The target is holo-[acyl-carrier-protein] synthase from the PVC group: MKGRGIRGIGIDLVENDRMEAVIERWGARFKDKVFSPAEQAYCDSKGFPAQHYAGRFAIKEAVTKALGTGMGPLVAWRDIEVERDENTGAPSVRLSPRVRRMIGSGEILVSLSHTRRYAVAQALWIAPASRQRGGSRN

The starting nanobody, numbered sequentially along its chain as the target is: QVQLAESGGGLVQPGGSLRLSCSASGGTGSILEMGWYRQAPGKQRELVASIDPLDPTDTNYADSVKGRFTISRDNVEKRVYLEMNNLKPEDTAVYYCNAYTTIGDYWGQGTQVTVSS

Structure prediction before any mutation:
Amino acid sequence: MKGRGIRGIGIDLVENDRMEAVIERWGARFKDKVFSPAEQAYCDSKGFPAQHYAGRFAIKEAVTKALGTGMGPLVAWRDIEVERDENTGAPSVRLSPRVRRMIGSGEILVSLSHTRRYAVAQALWIAPASRQRGGSRN
Amino acid sequence: QVQLAESGGGLVQPGGSLRLSCSASGGTGSILEMGWYRQAPGKQRELVASIDPLDPTDTNYADSVKGRFTISRDNVEKRVYLEMNNLKPEDTAVYYCNAYTTIGDYWGQGTQVTVSS
Repeated sequence: MKGRGIRGIGIDLVENDRMEAVIERWGARFKDKVFSPAEQAYCDSKGFPAQHYAGRFAIKEAVTKALGTGMGPLVAWRDIEVERDENTGAPSVRLSPRVRRMIGSGEILVSLSHTRRYAVAQALWIAPASRQRGGSRN
Repeated sequence: QVQLAESGGGLVQPGGSLRLSCSASGGTGSILEMGWYRQAPGKQRELVASIDPLDPTDTNYADSVKGRFTISRDNVEKRVYLEMNNLKPEDTAVYYCNAYTTIGDYWGQGTQVTVSS
């Protein structure tokens, strides 16, 4: 466990009002491309859905920056699912099989913070340990 | 820091055609929407057409250009086009490429389109 290196880092900043405007303009077609049904159900249940959509968008962007790929043919929006720890409220990501294969037994750690106007997310790509049991979830 | 580069403007006769091009670089993955705006002398800048960066079939047009102008994008590159057909003198304006991002708006320097006999 000790000595695991950071392979990449990403950060992304999203204005909540800008996310709201895009969702209003493009509707379900935009939401369905970026967010899973579970992610949409969570965000839509909140008093200010745009804040939660902005947070998940920022996390996904930060992850692709940490991987060095950006969003595109290697990593698509739906390859990254944002989950929430029920006890702590902390975000985590579940990766599709193809992105999991890209990083092997490595890990993606994320963090998220909000104000009324902004969402900011950070992602770290942690290298596999040389002799560690798999830490990934499938 | 998205950078936008426009091309394709010029002088044409009424009824003519032009194709504008805009390429985006830097800040990739932050763009939520791309589009074309225009501004004629003494008038406010107005939306001409916009396209969802994730779905090329999701487009929006000003009523004054529907059926004559087509916005599209290159699947391979971050490039957006405006195909302008059956041009009229009232289409004369400076045309600006716009990228609406998660943290701000970015604009090209503009390209002049002049429709005159």

All structures and binding effects described here are computed rather than measured.

The p.Glu33Asn/p.Asp105Ser variant's predicted binding to the target falls far short of the running best, which for now is the starting design. In that design, Glu33 in CDR1 forms a salt bridge with target Arg25, and Asp105 in CDR3 forms one with target Arg18. With both acids made neutral, the candidate cannot be placed reliably on the target. Lost charge pairing is the likely cause, though we cannot say which replacement costs more.

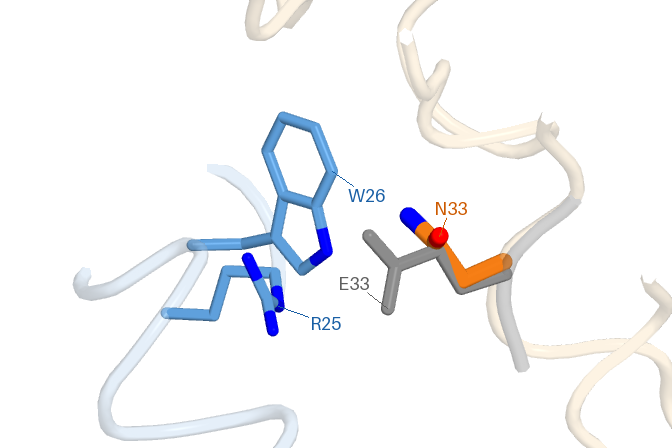
The p.Glu33Asn site by target Arg25 and Trp26, overlaid on the earlier pose, with the old side chain gray, the new one orange and target residues blue. Here and below, any dashes link polar atoms that lie close in one sampled model; a bond that most other predictions lack is treated as absent in the text.

The replacement p.Thr102Asn is predicted to render the binder less potent than the running best. Thr102 in CDR3 rests against target Val14 and Phe57 and hydrogen-bonds to the target backbone at Leu13 and Glu15. With asparagine, no dependable binding mode emerges. It is more polar and lacks threonine's branching methyl group, so it probably suits this nonpolar patch less well.

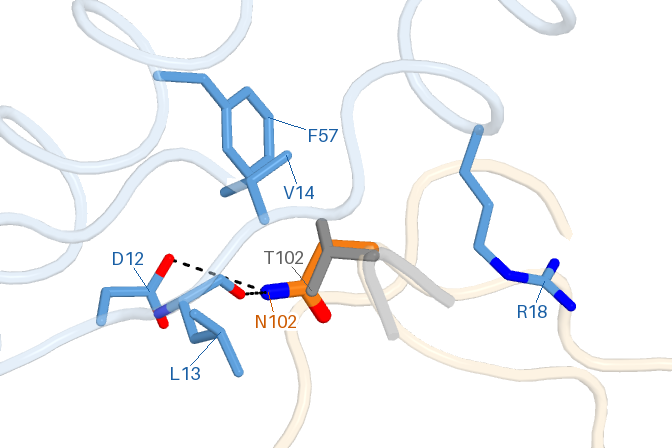
The p.Thr102Asn site among target Leu13, Val14, Arg18 and Phe57.

Built from the running best, the p.Leu32Gln variant is computed to be the far weaker binder. Leu32 in CDR1 lies against target Val22 and Phe57, whereas the glutamine candidate has no well-defined position on the target. An amide would have to shed water to sit against these hydrocarbon side chains, presumably with no hydrogen bond in return.

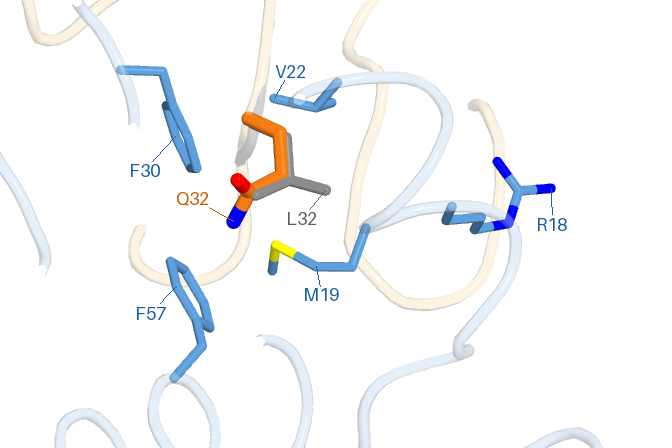
The p.Leu32Gln site, overlaid on the earlier pose, near target Val22, Phe30 and Phe57.

Following p.Ser30Leu/p.Gly104Gln, predicted affinity increases, and this candidate becomes the running best. Ser30 in CDR1 only grazes target Asp12 and Glu61, but leucine settles against target Phe30, Lys33 and Phe57. In CDR3, Gln104 turns a marginal contact with target Arg18 into a backbone hydrogen bond.

The whole binder also shifts. Its Leu32 trades target Phe57 for Trp26, its Gly29 gains a backbone hydrogen bond to target Glu61, and its Asp52 pairs with target Arg29. Binder Leu54 and Asp55 stop packing against target Trp77 and Lys33, respectively. Burying the new leucine is an attractive explanation, but neither replacement is tested alone.

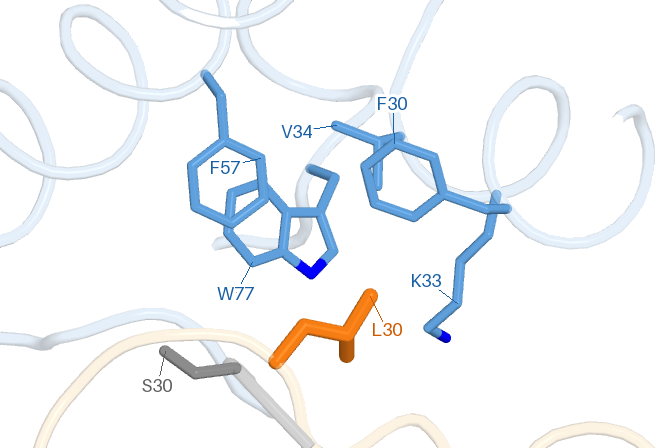
The p.Ser30Leu site by target Phe30, Lys33, Phe57 and Trp77, with the old binder overlaid on the new pose.

Here p.Leu32Tyr/p.Thr101Ser is examined, and modelled binding is greatly diminished by it. In the running best, Leu32 contacts target Val22 and Trp26, with a backbone hydrogen bond to the latter, while binder Thr101 makes a backbone hydrogen bond to target Arg18. The candidate finds no convincing orientation. Serine could in principle keep a backbone bond, so I suspect the bulky tyrosine, although the effects cannot be separated.

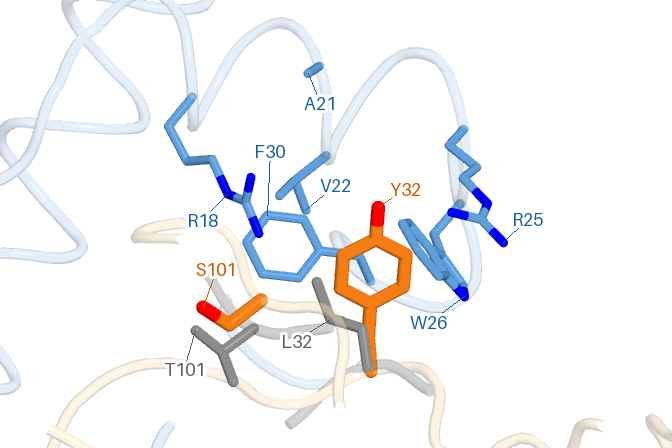
The p.Leu32Tyr/p.Thr101Ser sites, overlaid on the earlier pose, with target Arg18, Val22 and Trp26.

In predicted binding, the p.Leu32Lys variant underperforms the running best by a wide margin. Leucine's fit against target Val22 and Trp26 gives way to a complex too uncertain to interpret. Lysine would bring a positive charge onto a nonpolar surface near target Arg25. Taken with the glutamine result, this suggests that binder position 32 needs a hydrophobic side chain.

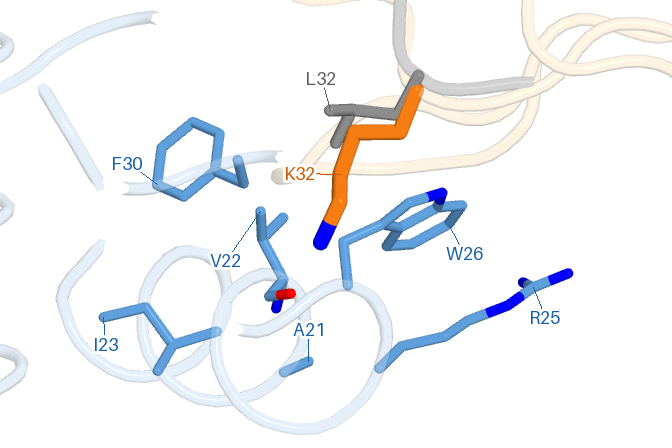
The p.Leu32Lys site, overlaid on the earlier pose, beside target Val22, Arg25 and Trp26.

The replacement p.Thr102Val is expected to make the binder more potent than the running best, and it is carried forward. Since the shift, binder Thr102 has faced target Val22, Phe30 and Phe57. Valine keeps those neighbours and adds a backbone hydrogen bond to target Arg18. It has nearly the same shape, with a methyl in place of the hydroxyl, so the gain plausibly comes from taking a polar group out of a greasy pocket. Elsewhere, binder Leu30 reaches target Trp77, while binder Gly29 loses its bond to target Glu61 and binder Leu54 leaves target Lys33.

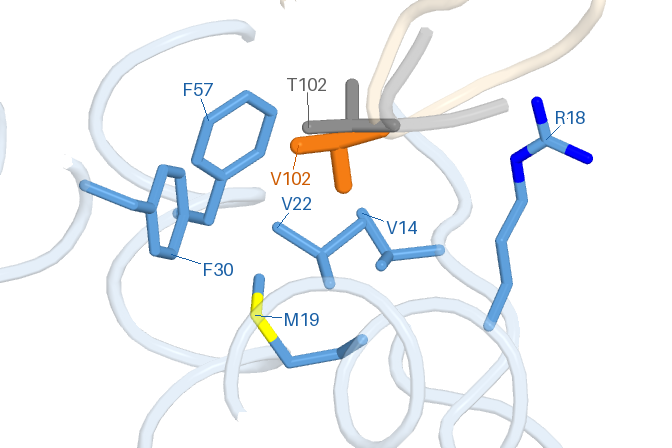
The p.Thr102Val site among target Arg18, Val22, Phe30 and Phe57.

The p.Pro53Val/p.Gln104Ile variant, built from the running best, is predicted to be the stronger binder and takes its place. Neither proline nor valine at CDR2 position 53 makes lasting contact with the target, and binder residue 104 only brushes target Arg18 before and after. Binder Leu54 gains packing against target Trp26 and Arg29, while binder Leu32 loses its backbone bond to that tryptophan. The loops may be settling differently, but contacts at the replaced positions do not explain the gain.

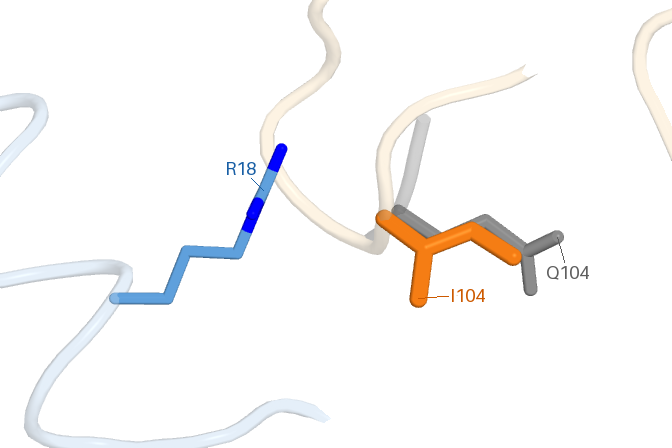
The p.Gln104Ile site next to target Arg18.

Computed affinity following p.Asp105Asn is roughly maintained, and the running best keeps its aspartate. The salt bridge from this CDR3 residue to target Arg18 becomes a hydrogen bond. A neutral polar partner therefore seems sufficient for the arginine, at least in the present pose.

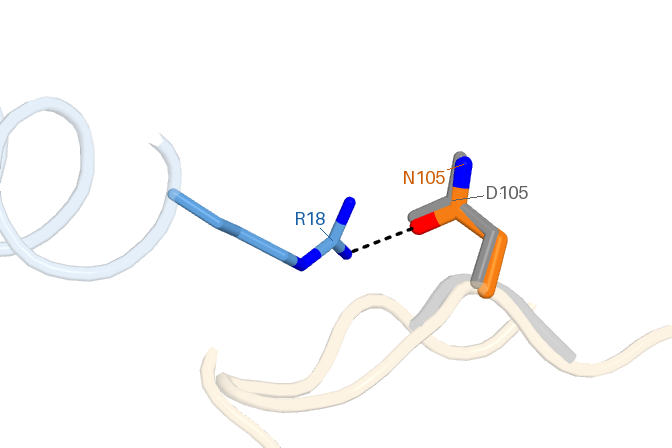
The p.Asp105Asn site next to target Arg18.

With p.Leu32Val/p.Asp52Gln, predicted binding is sharply diminished relative to the running best. The shorter valine in CDR1 still touches target Trp26 but no longer reaches Val22. In CDR2, Gln52 preserves aspartate's packing and hydrogen bond with target Trp26, but the salt bridge to target Arg29 becomes a hydrogen bond. Reduced nonpolar contact and the missing charge may both contribute.

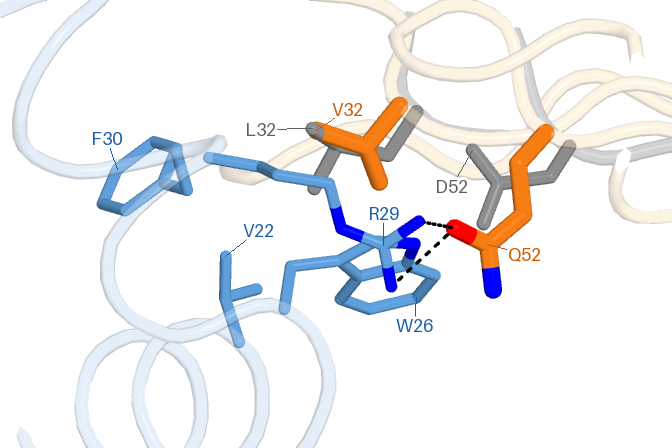
The p.Leu32Val/p.Asp52Gln sites with target Val22, Trp26, Arg29 and Phe30.

The p.Asp52Glu/p.Tyr100Trp variant's modelled binding underperforms the running best. Binder Glu52 keeps the contacts with target Trp26, but its salt bridge goes to target Arg25 instead of Arg29. In CDR3, Trp100 retains tyrosine's packing against target Arg18 and Trp26 and adds Val22, and binder Leu30 picks up target Phe57. These added contacts do not account for a loss; perhaps the redirected acid or the larger ring fits less comfortably.

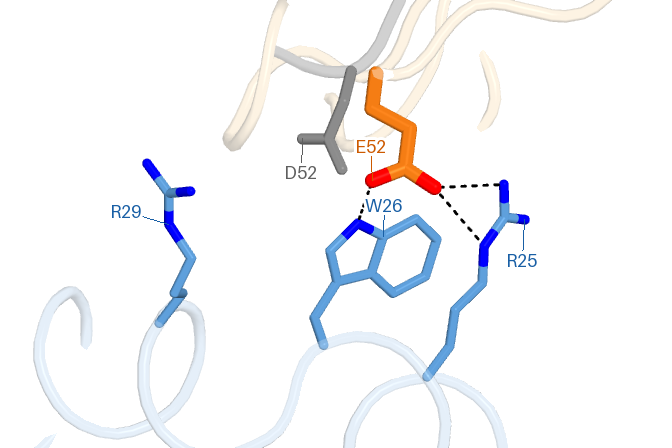
The p.Asp52Glu site with target Arg25, Trp26 and Arg29.

Together, p.Tyr100Leu/p.Thr101Asp are predicted to leave the binder less potent than the running best. Binder Tyr100 spans target Arg18 and Trp26, whereas leucine touches only the tryptophan. Binder Asp101 retains the backbone hydrogen bond to target Arg18. Packing also lapses between binder Leu54 and target Trp26, and between binder Val102 and target Val22. The aromatic ring may help seat the loops, though the new charge could share the blame.

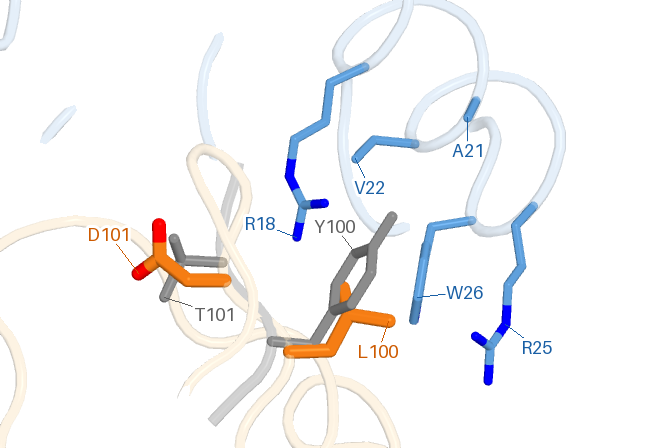
The p.Tyr100Leu/p.Thr101Asp sites with target Arg18, Val22, Arg25 and Trp26.

The p.Gly27Ser variant is computed to be neither appreciably stronger nor weaker than the running best, which stays as it is. Glycine and serine at this CDR1 position both just skim the target loop at Gly70 and Met71. A small side chain on the rim of the interface apparently has little to gain or disturb.

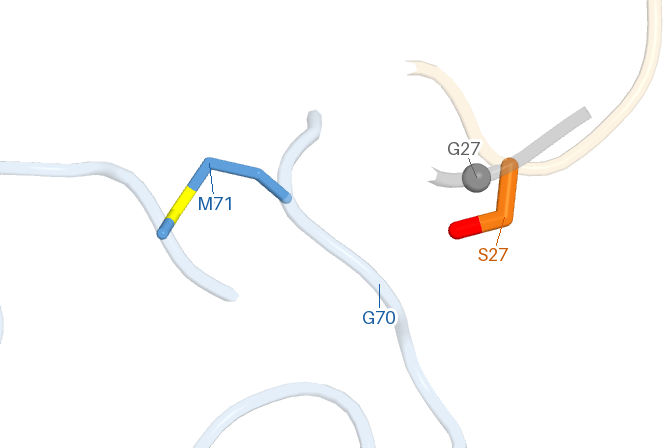
The p.Gly27Ser site near target Gly70 and Met71.

Following p.Leu30Asn/p.Glu33Pro, predicted affinity decreases steeply from that of the running best. Beforehand, binder Leu30 nestles against target Phe30, Lys33 and Trp77, and binder Glu33 pairs with target Arg25. Afterwards there is no trustworthy pose to inspect. Asparagine is probably a poor match for the aromatic patch, while proline removes the charge and constrains the backbone, so either could be responsible.

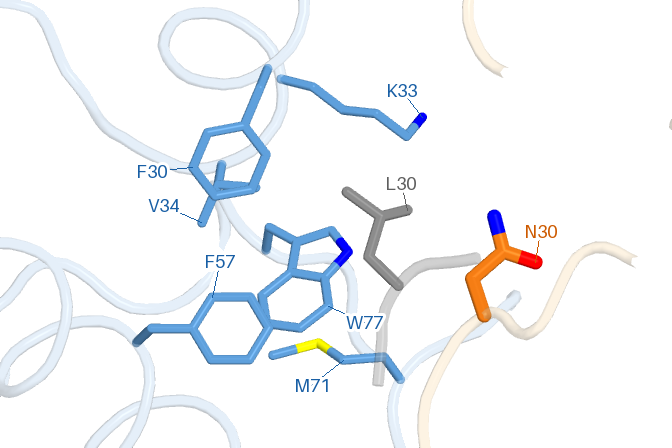
The p.Leu30Asn site, overlaid on the earlier pose, among target Phe30, Lys33 and Trp77.

Here the candidate is p.Glu33Val/p.Tyr100Arg, and computed binding is diminished compared with the running best. Binder Val33 leans on target Trp26 but gives up the salt bridge to target Arg25. Binder Arg100 exchanges tyrosine's packing against target Arg18 and Trp26 for a positive charge close to that arginine. Both replacements make the binder more positive opposite an arginine-rich surface, which is likely unfavorable.

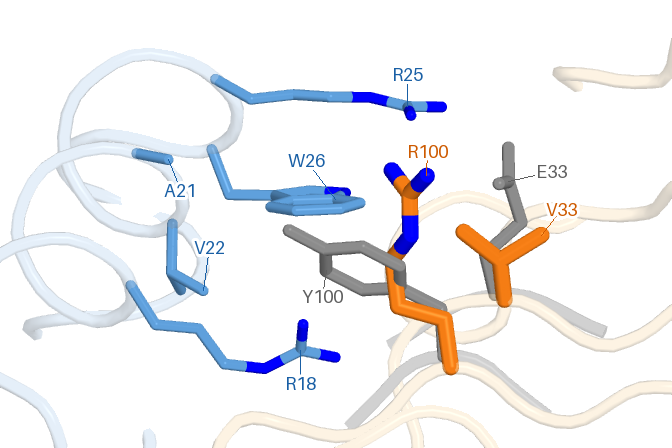
The p.Glu33Val/p.Tyr100Arg sites with target Arg18, Arg25 and Trp26.

The p.Thr28Tyr/p.Val102Tyr variant's predicted binding trails far behind the running best. Thr28 in CDR1 scarcely meets target Glu61 and Lys65, whereas Val102 in CDR3 is tucked against target Val22, Phe30 and Phe57. With both tyrosines present, the binder's placement becomes unreliable. Overfilling the pocket around binder position 102 is the simplest reading, but a cost at position 28 cannot be excluded.

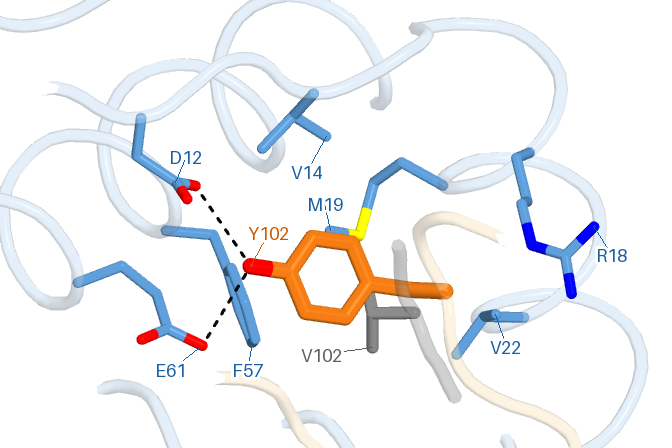
The p.Val102Tyr site among target Val14, Arg18, Val22 and Phe57.

The pair p.Gly29Ala/p.Leu30His is expected to render the binder less potent than the running best. There, Gly29 again makes its backbone hydrogen bond to target Glu61, while alanine contacts target Met71 instead. Binder His30 hydrogen-bonds to and lies against target Glu61 and still touches Trp77, but it loses leucine's packing with target Phe30 and Lys33. The new contacts seem not to repay those given up.

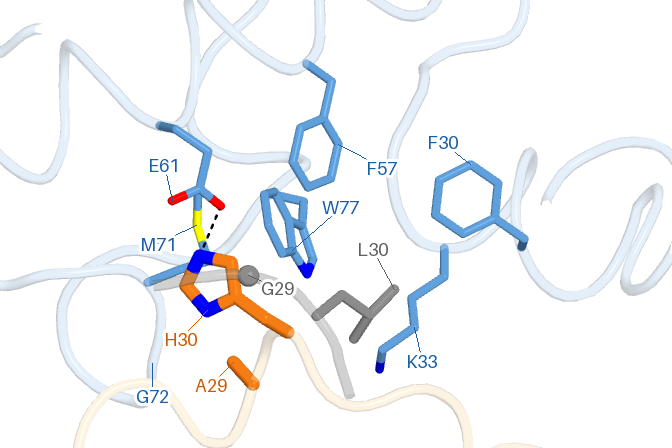
The p.Gly29Ala/p.Leu30His sites with target Phe30, Lys33, Glu61, Met71 and Trp77.

The best design overall carries p.Ser30Leu/p.Pro53Val/p.Thr102Val/p.Gly104Ile. Its interface is modelled with confidence, and it is predicted to bind far better than the starting nanobody.

Its sequence is: QVQLAESGGGLVQPGGSLRLSCSASGGTGLILEMGWYRQAPGKQRELVASIDVLDPTDTNYADSVKGRFTISRDNVEKRVYLEMNNLKPEDTAVYYCNAYTVIIDYWGQGTQVTVSS

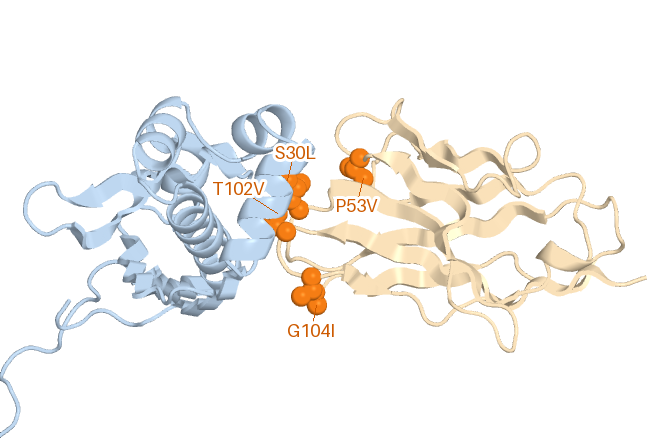
The whole final complex, with the target pale blue, the binder pale orange and side chains that differ from the start as orange spheres.

For this target, the predictions favor medium-sized aliphatic side chains on the nonpolar face of its helices. Binder Leu30 covers target Phe30, Lys33 and Trp77, binder Leu32 covers target Val22 and Trp26, and binder Val102 sits against target Val22, Phe30 and Phe57. Binder Ile103, never varied, extends the patch to target Val14. The evidence is cleanest for leucine at 32 and valine at 102, where single replacements isolate the effect.

Around that core, the predictions favor partners for the target's arginines: binder Glu33 for target Arg25, binder Asp52 and Asp55 for target Arg29, and aspartate or asparagine at binder position 105 for target Arg18. Binder Tyr100 lies across target Arg18 and Trp26, and binder Leu54 across target Trp26 and Arg29. Binder Val53 and Ile104 help as a pair for unclear reasons, and position 27 accepts glycine or serine.

The predictions argue against polar or charged side chains at binder position 32 and an amide at 102. Less certainly, since the evidence comes from paired replacements, they also disfavor polar residues at 30, tyrosine at 32 or 102, a shorter side chain at 32, loss of the acids at 33 and 52, and a positive charge at 100.